Interviewer: The nanobody covers a helix, the loop after it and a neighbouring strand on UPF0102 protein D0544_09950, from Pseudomonadota.

The target sequence is: MRWILKQKFNRGQLAENQALSFLQRQGLHLLTRNYAWRGGELDLVMETEGTIVFVEVRQRTSACYGTAQESLSSHKRQRLIQCAQHYLQTQQLCHKPCRFDVLAANGKPRSGQFDFDWIQNAITL

The starting nanobody is: EVQLVESGGGLVQPGGSLRLSCAASGRTFSIYATGWFRQAPGQEREFVALIQISTGITDYSDSAKGRFTISRDNAKNTVYLQMNSLKPEDTGVYFCAAKTGMFGAFEYWGQGTQVTVSS

A model of the two together, with the target as the first chain:
């Protein structure tokens, strides 16, 4: 049981670490990771050209933006938006433009390498 | 559309005070936040302060904290910037700007009002 849970955490962390490296190669800079507030969690908070980019990293077994309506249910979406707003207020970044992106991780566990589908502006409003 | 008109700029000695006003007209219900930015000659425009219209939540740059206060009068669709303890480095053109949502950039800008701090 604990070994299986540890394997799941390691694979989630691997996908997130590779997502971070992928975004950094695209010119984004990391501000923070795994920021949590009131039941919401921001996987990666990045910055590019003065824009704050909140990134949700999803593995291939998770629904992508267009098919992830239940995983981006109105409650989850609201918690993410509220968490992002709290981050911006706490860091005094409310004056910056911001957006919310999804990075869908596709890959085989044996290879340890993920391909990413980058869906920019996945949450509007 | 939203239109913004600044007023209240002028010449003041170091240590003095000025109060800037930003009057909004048009589709003012669409405004999420109104802010002040400033630009000194040869410098990029920089953030000074903002206020979220419905909540009253404020944010300030490091240079403004403790000296400047942003406030609102929603009945008049007007946002104010009270600037105290002014320094020569506060000199510049002050712009009022508005954004219509949490996401995105400030879309609407005034033409600016000059603030000059010198003896």
């Amino acid at each position: 049981m604990r070994w299986i849970l540890k394997q799941k955490f390691n694979r989630g962390q691997l996908a997130e670490n590779q997502a971070l490296s992928f975004l950094q190669r695209q010119g984004l800079h990391l501000l923070t990771r795994n920021y949590a507030w009131r039941g919401g969690e921001l996987d990666l908070v990045m910055e590019t050209e003065g824009t704050i980019v909140f990134v949700e990293v999803r593995q291939r077994t998770s629904a992508c933006y267009g098919t992830a309506q239940e995983s981006l249910s109105s409650h989850k979406r609201q918690r993410l938006i509220q968490c992002a707003q709290h981050y911006l207020q706490t860091q005094q970044l409310c004056h910056k433009p911001c957006r919310f992106d999804v990075l869908a991780a596709n890959g085989k566990p044996r290879s340890g390498q993920f391909d990413f589908d980058w869906i920019q502006n996945a949450i509007t409003l | 559309e939203v239109q913004l008109v600044e007023s209240g700029g002028g010449l003041v000695q170091p240590g003095g005070s000025l109060r800037l006003s930003c009057a909004a007209s048009g589709r003012t219900f669409s405004i999420y936040a109104t802010g002040w930015f400033r630009q000194a000659p040869g410098q990029e425009r920089e953030f000074v302060a903002l206020i979220q219209i419905s909540t009253g939540i404020t944010d300030y740059s490091d240079s403004a904290k403790g000296r400047f206060t942003i406030s609102r009068d929603n009945a008049k669709n007007t946002v104010y910037l009270q600037m105290n303890s002014l320094k020569p480095e506060d000199t510049g053109v002050y712009f009022c700007a508005a954004k219509t949502g949490m996401f995105g950039a400030f879309e609407y800008w005034g033409q600016g009002t000059q603030v000059t701090v010198s003896s």

How do they meet?

Designer: The structures and outcomes here all come from computation, so they are plausible predictions that no experiment has checked. Numbering runs sequentially along each chain, without an antibody scheme. The binder's Phe47, Leu50 and Phe106 gather around His95 in the target loop, while its Asp59 and Lys65 meet target Gln92. Binder Ile57 and Met102 rest on the helix, and Phe103 and Gly104 reach the strand at target Cys98.

Interviewer: What does the first round's mutation, Asp59Gln in CDR2, do?

Designer: Predicted binding is stronger, and this becomes the parent sequence. Aspartate lies against target Gln92 and hydrogen-bonds to the Cys94 backbone. Glutamine keeps both contacts, packs against Cys94 and adds bonds to His95 and the Gln92 backbone. Its longer, neutral side chain can both donate and accept hydrogen bonds, which probably suits this loop.

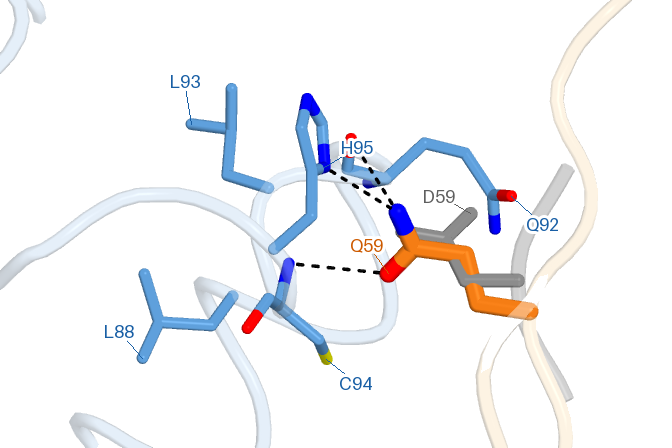
Asp59Gln near target Gln92, Cys94 and His95, with the old side chain gray, the new one orange and target residues blue. Each close-up shows one of several predicted models, with close polar atoms joined by dashes; the text counts only contacts that most of the models share.

Interviewer: And Gln59Asp + Met102Ile + Gly104Leu?

Designer: Predicted binding is about the same, so the parent stays. Position 59 loses its hydrogen bonds, and in CDR3, Leu104 gives up glycine's backbone bond to target Cys98. Ile102 trades target Ile81 and Ala84 for Leu88 and Cys94. New contacts from binder Lys99 to the loop and Phe103 to the helix may offset the losses.

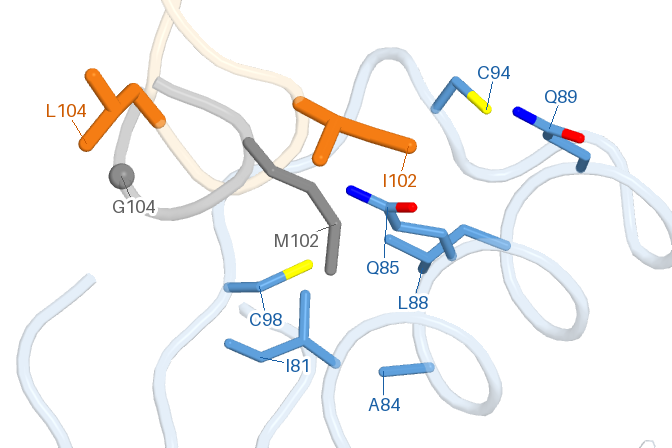
Met102Ile + Gly104Leu near target Gln85, Leu88 and Cys98.

Interviewer: What about Phe106Thr, in CDR3?

Designer: It weakens predicted binding. The phenylalanine ring rests against target His95, whereas threonine finds no lasting contact, probably because it is too short. Binder Lys99 gains a bond to the target's Lys96 backbone, but binder Gln52 loses one to target Gln85.

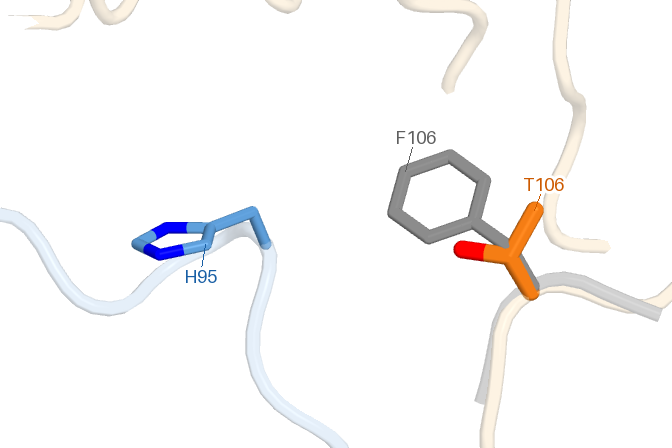
Phe106Thr beside target His95.

Interviewer: How does Leu50Val + Gly104Glu fare?

Designer: Binding is predicted to be far weaker. In CDR2, Leu50 covers target Cys94 and His95, while the shorter valine only grazes His95. Glu104 loses the backbone bond to target Cys98 and merely brushes Pro97. Thinner packing on the loop may matter, though the two mutations aren't separated.

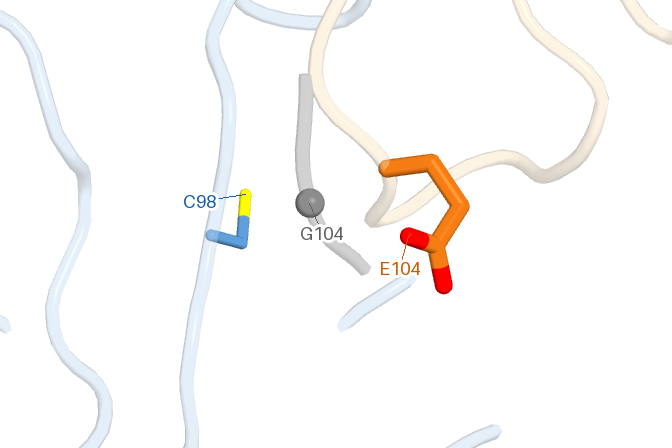
Gly104Glu beside target Cys98.

Interviewer: What happens with Gln59Met + Met102Gln + Phe103Leu?

Designer: Modelled binding is much weaker, with no reliable placement of the binder. Methionine cannot reproduce Gln59's hydrogen bonds, and Gln102 puts a polar group where methionine meets target Ile81 and Ala84. Leucine replaces a ring nestled among target Phe54, Ile81, Phe100 and Leu125. Any of these could be responsible.

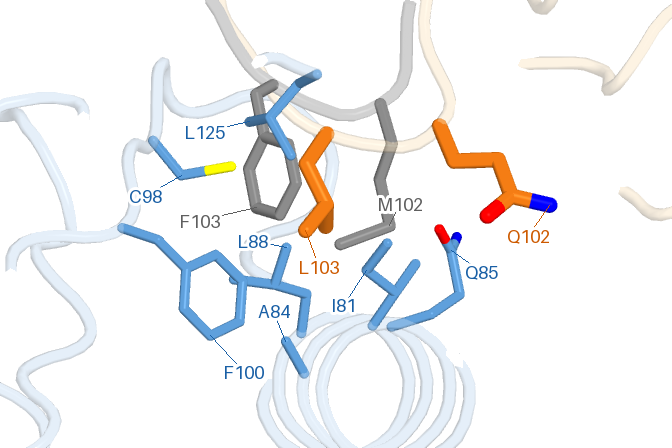
Met102Gln + Phe103Leu near target Ile81, Ala84, Phe100 and Leu125.

Interviewer: And Gln59Asn + Met102Tyr + Gly104Asp?

Designer: This combination strengthens predicted binding, and all three mutations enter the parent sequence. The binder shifts. Tyr102 lies against target Gln85 and hydrogen-bonds to its backbone, a pairing that suits a ring tipped with a hydroxyl. Asn59 keeps only the packing on target Cys94, and Asp104 loses the Cys98 bond, skimming Lys96 and Pro97.

Binder Lys99 now bonds to the target's Cys94 backbone, and Phe103 gains target Ala84 and Gln85, while binder Tyr32, Gln52 and Ile57 let go of the helix. The new seating may explain the gain, but similar exchanges appear in rounds two and four without benefit, and no single mutation can take the credit.

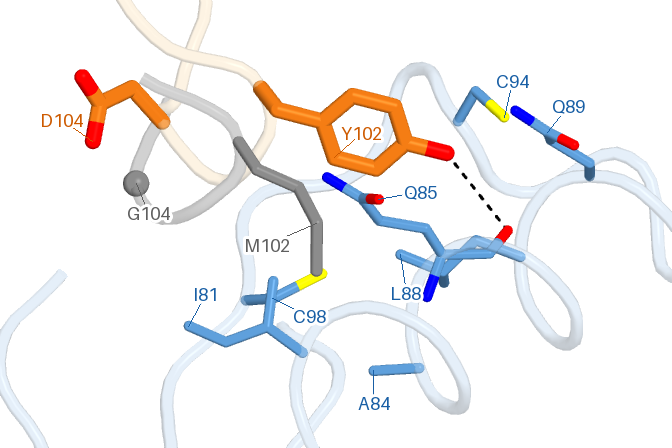
Met102Tyr + Gly104Asp near target Ala84, Gln85 and Cys98.

Interviewer: What comes of Asn59Leu + Tyr102Lys + Phe106Met?

Designer: Far weaker binding is predicted, and the binder's position becomes uncertain. The parent uses these residues to touch target Cys94, Gln85 and His95, respectively. Removing an amide and two rings may disturb the loop and helix contacts together, but the cost of each is unknown.

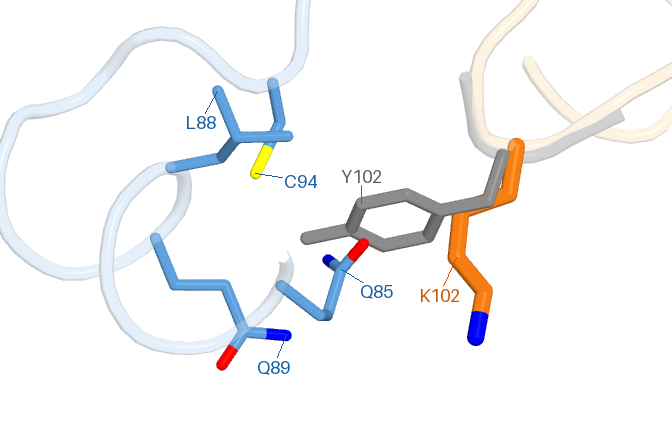
Tyr102Lys near target Gln85, Leu88 and Gln89.

Interviewer: How about Leu50Phe + Tyr102Lys + Phe106Ile?

Designer: Computed binding is weaker. Phe50 keeps target His95 but loses Cys94, and Ile106 hardly reaches His95. Lys102 still touches and bonds to target Gln85, though without tyrosine's bond to the backbone. Added contacts from binder Phe37 and Asn59 apparently don't compensate.

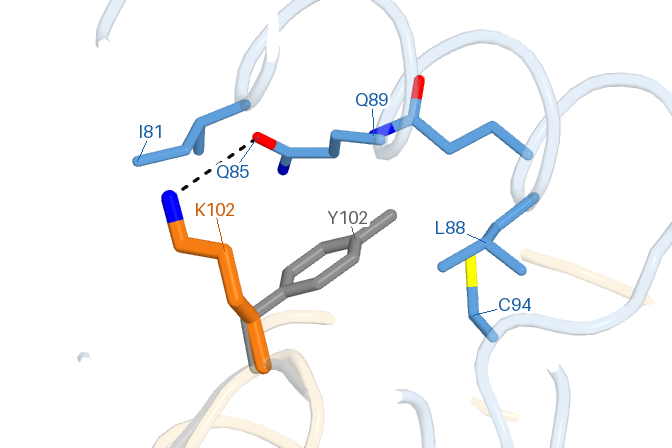
Tyr102Lys near target Ile81, Gln85 and Leu88.

Interviewer: What does Ile57Leu + Phe106Met do?

Designer: Predicted binding grows stronger, making this the parent sequence. In CDR2, Leu57 reaches target Gln89, which Ile57 no longer holds, and binder Gln52 and the Thr58 backbone form hydrogen bonds to that same glutamine. Met106 retains the contact with target His95, now joined by binder framework residue Phe37. Flexible methionine may let its neighbours settle around the histidine, although this round doesn't separate the mutations.

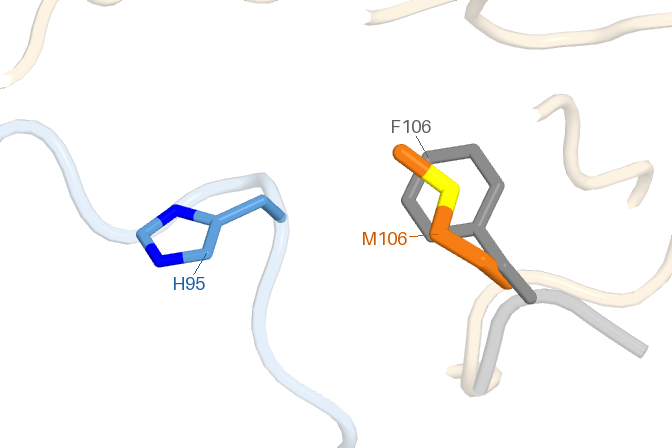
Phe106Met beside target His95.

Interviewer: And Phe29Ser, in CDR1?

Designer: Predicted binding is essentially unchanged, and the parent keeps phenylalanine. Neither residue has a persistent contact with the target, which probably explains why such a large change in size matters so little.

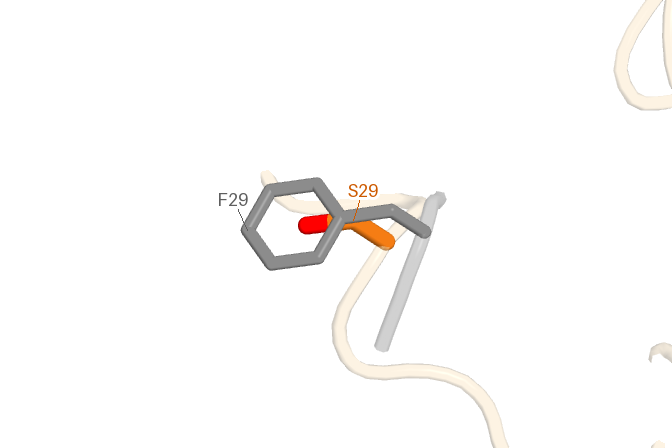
Phe29Ser, with no target residue close enough to draw.

Interviewer: What about Tyr102Asp?

Designer: The prediction is weaker binding. Aspartate hydrogen-bonds to target Gln85, but loses both the packing and the bond to its backbone. As this is the only mutation, it suggests that a polar contact alone cannot replace tyrosine's reach and broad ring against the helix.

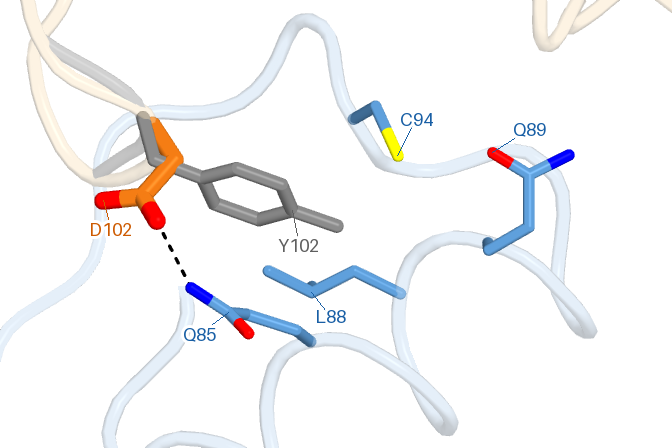
Tyr102Asp near target Gln85, Leu88 and Gln89.

Interviewer: How does Leu50Asn + Lys99Thr + Ala105Leu turn out?

Designer: Expected binding is much weaker, with no dependable bound arrangement. Asparagine makes a hydrophobic contact with target Cys94 and His95 polar. In CDR3, threonine probably cannot match lysine's reach to the Cys94 backbone, and leucine may crowd target Pro97, where alanine fits. Their contributions can't be told apart.

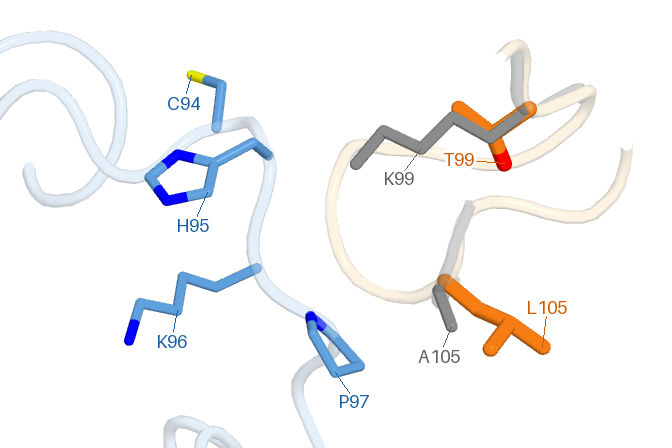
Lys99Thr + Ala105Leu, laid onto the parent's pose, near target Cys94, His95, Lys96 and Pro97.

Interviewer: And Leu50His + Tyr102Ser + Phe103Tyr?

Designer: Predicted binding weakens sharply. His50 preserves the contacts with target Cys94 and His95, but little Ser102 leaves Gln85. Tyr103 keeps the backbone bond that Phe103 makes with target Cys98 in this parent and adds a bond to Gln85, yet loses Ile81, Ala84, Leu88 and Phe100. Its hydroxyl may suit that hydrophobic patch poorly, though losing Tyr102 could matter as much.

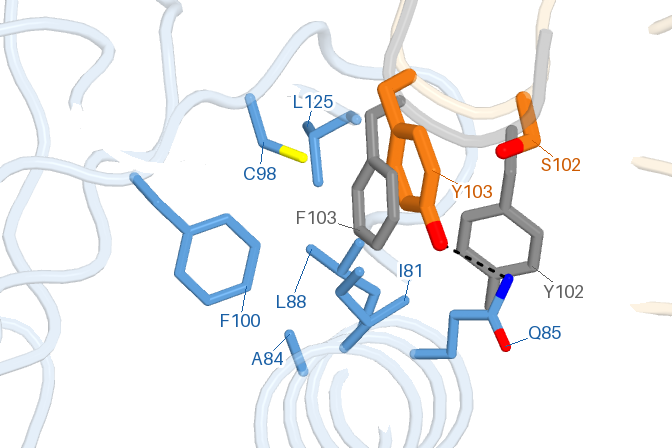
Tyr102Ser + Phe103Tyr near target Ile81, Gln85, Cys98 and Phe100.

Interviewer: What happens with Ile53Trp + Thr55Asp?

Designer: Modelled binding holds level, so neither is kept. Both CDR2 positions stay without steady target contact before and after, so the added bulk and charge seem to have nothing to act on.

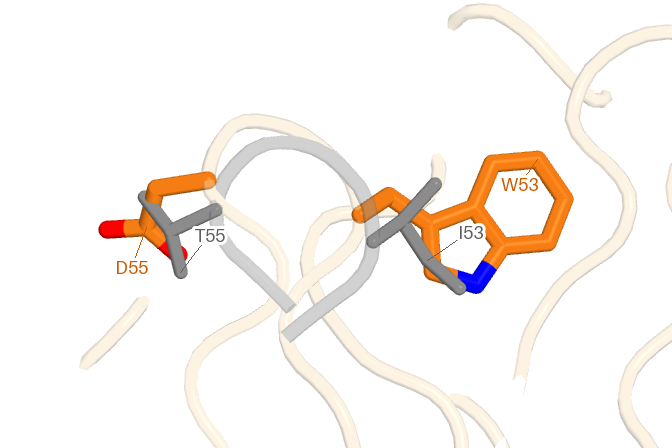
Ile53Trp + Thr55Asp, with no target residue close enough to draw.

Interviewer: What does the reversal Met106Phe do?

Designer: It gives weaker predicted binding. Either residue touches target His95, but with phenylalanine, binder Phe37 loses that histidine, and binder Gln52 and Leu57 lose target Gln89. Binder Asn59 does gain a bond to target Gln92. This round isolates methionine's advantage in this parent, probably a matter of letting nearby residues fit.

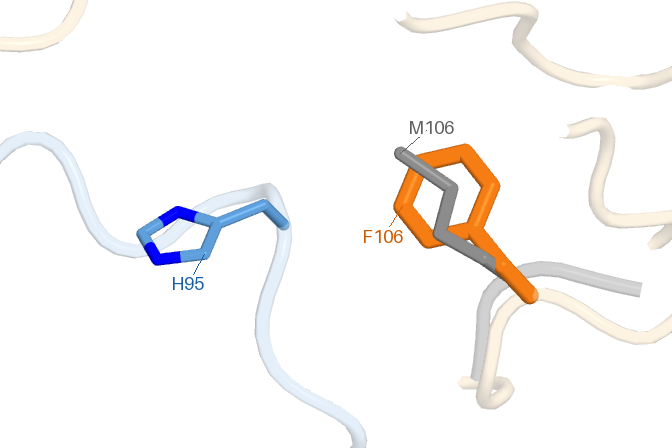
Met106Phe beside target His95.

Interviewer: How about Leu57His + Asn59Leu + Tyr102Lys?

Designer: Binding comes out far weaker in the prediction, with no trustworthy pose. In this parent, Asn59 bonds to the backbone of target Leu93 and Cys94, which a leucine side chain cannot do. Leu57's packing on target Gln89 and Tyr102's hold on Gln85 are also at stake, so the cause may be shared.

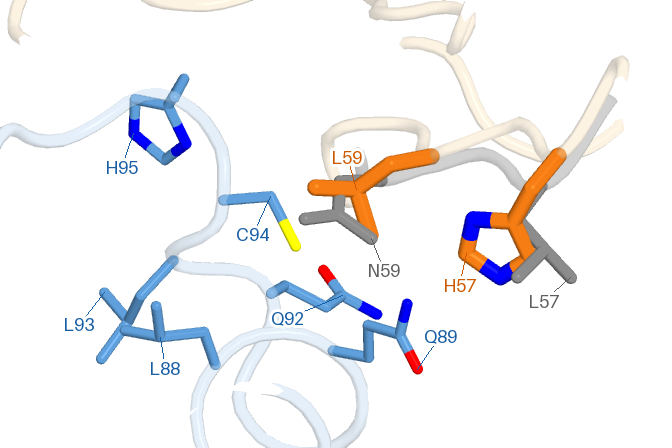
Leu57His + Asn59Leu near target Gln89, Gln92, Leu93 and Cys94.

Interviewer: And Leu50Pro + Tyr102Val + Phe103Ile?

Designer: Computed binding is far weaker, and the binder cannot be placed with confidence. Proline may distort the strand that presents position 50 to the target loop. Valine lacks tyrosine's hydroxyl and ring at target Gln85, while isoleucine probably cannot span the patch that Phe103 covers.

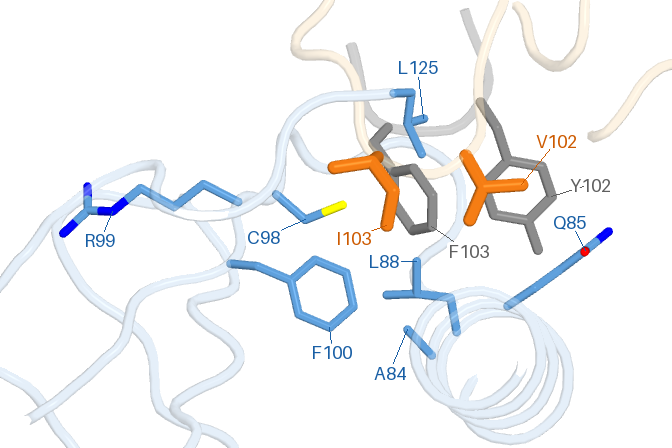
Tyr102Val + Phe103Ile near target Gln85, Leu88, Phe100 and Leu125.

Interviewer: Which design comes out best overall?

Designer: The parent from round nine, with far stronger predicted binding than the start. It carries Ile57Leu + Asp59Asn + Met102Tyr + Gly104Asp + Phe106Met.

Its sequence is: EVQLVESGGGLVQPGGSLRLSCAASGRTFSIYATGWFRQAPGQEREFVALIQISTGLTNYSDSAKGRFTISRDNAKNTVYLQMNSLKPEDTGVYFCAAKTGYFDAMEYWGQGTQVTVSS

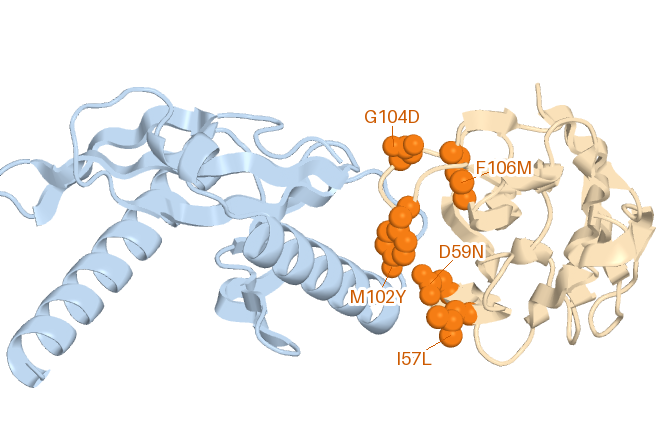
The final complex, with the target pale blue, the binder pale orange and side chains that differ from the start as orange spheres.

Interviewer: So what does this target want from a binder?

Designer: The predictions favor hydrophobic side chains around target His95, supplied by binder Phe37, Phe47, Leu50 and Met106. At 106, methionine is preferred to phenylalanine in the final setting, and phenylalanine to threonine in an earlier one. The loop's backbone takes hydrogen bonds from a neutral amide at binder position 59 and from Lys99.

Along the helix, they favor binder Tyr102 against target Gln85, with binder Gln52, Leu57 and Thr58 around target Gln89. Binder Phe103 covers the hydrophobic patch between helix and strand, although it, like Leu50, is only ever changed alongside other residues.

They argue against short polar residues at 102 and 106 and, less directly, against hydrophobic residues at 59 or replacing Leu50 or Phe103. The mutations at binder positions 29, 53 and 55, which have no steady contact with the target, offer no predicted gain.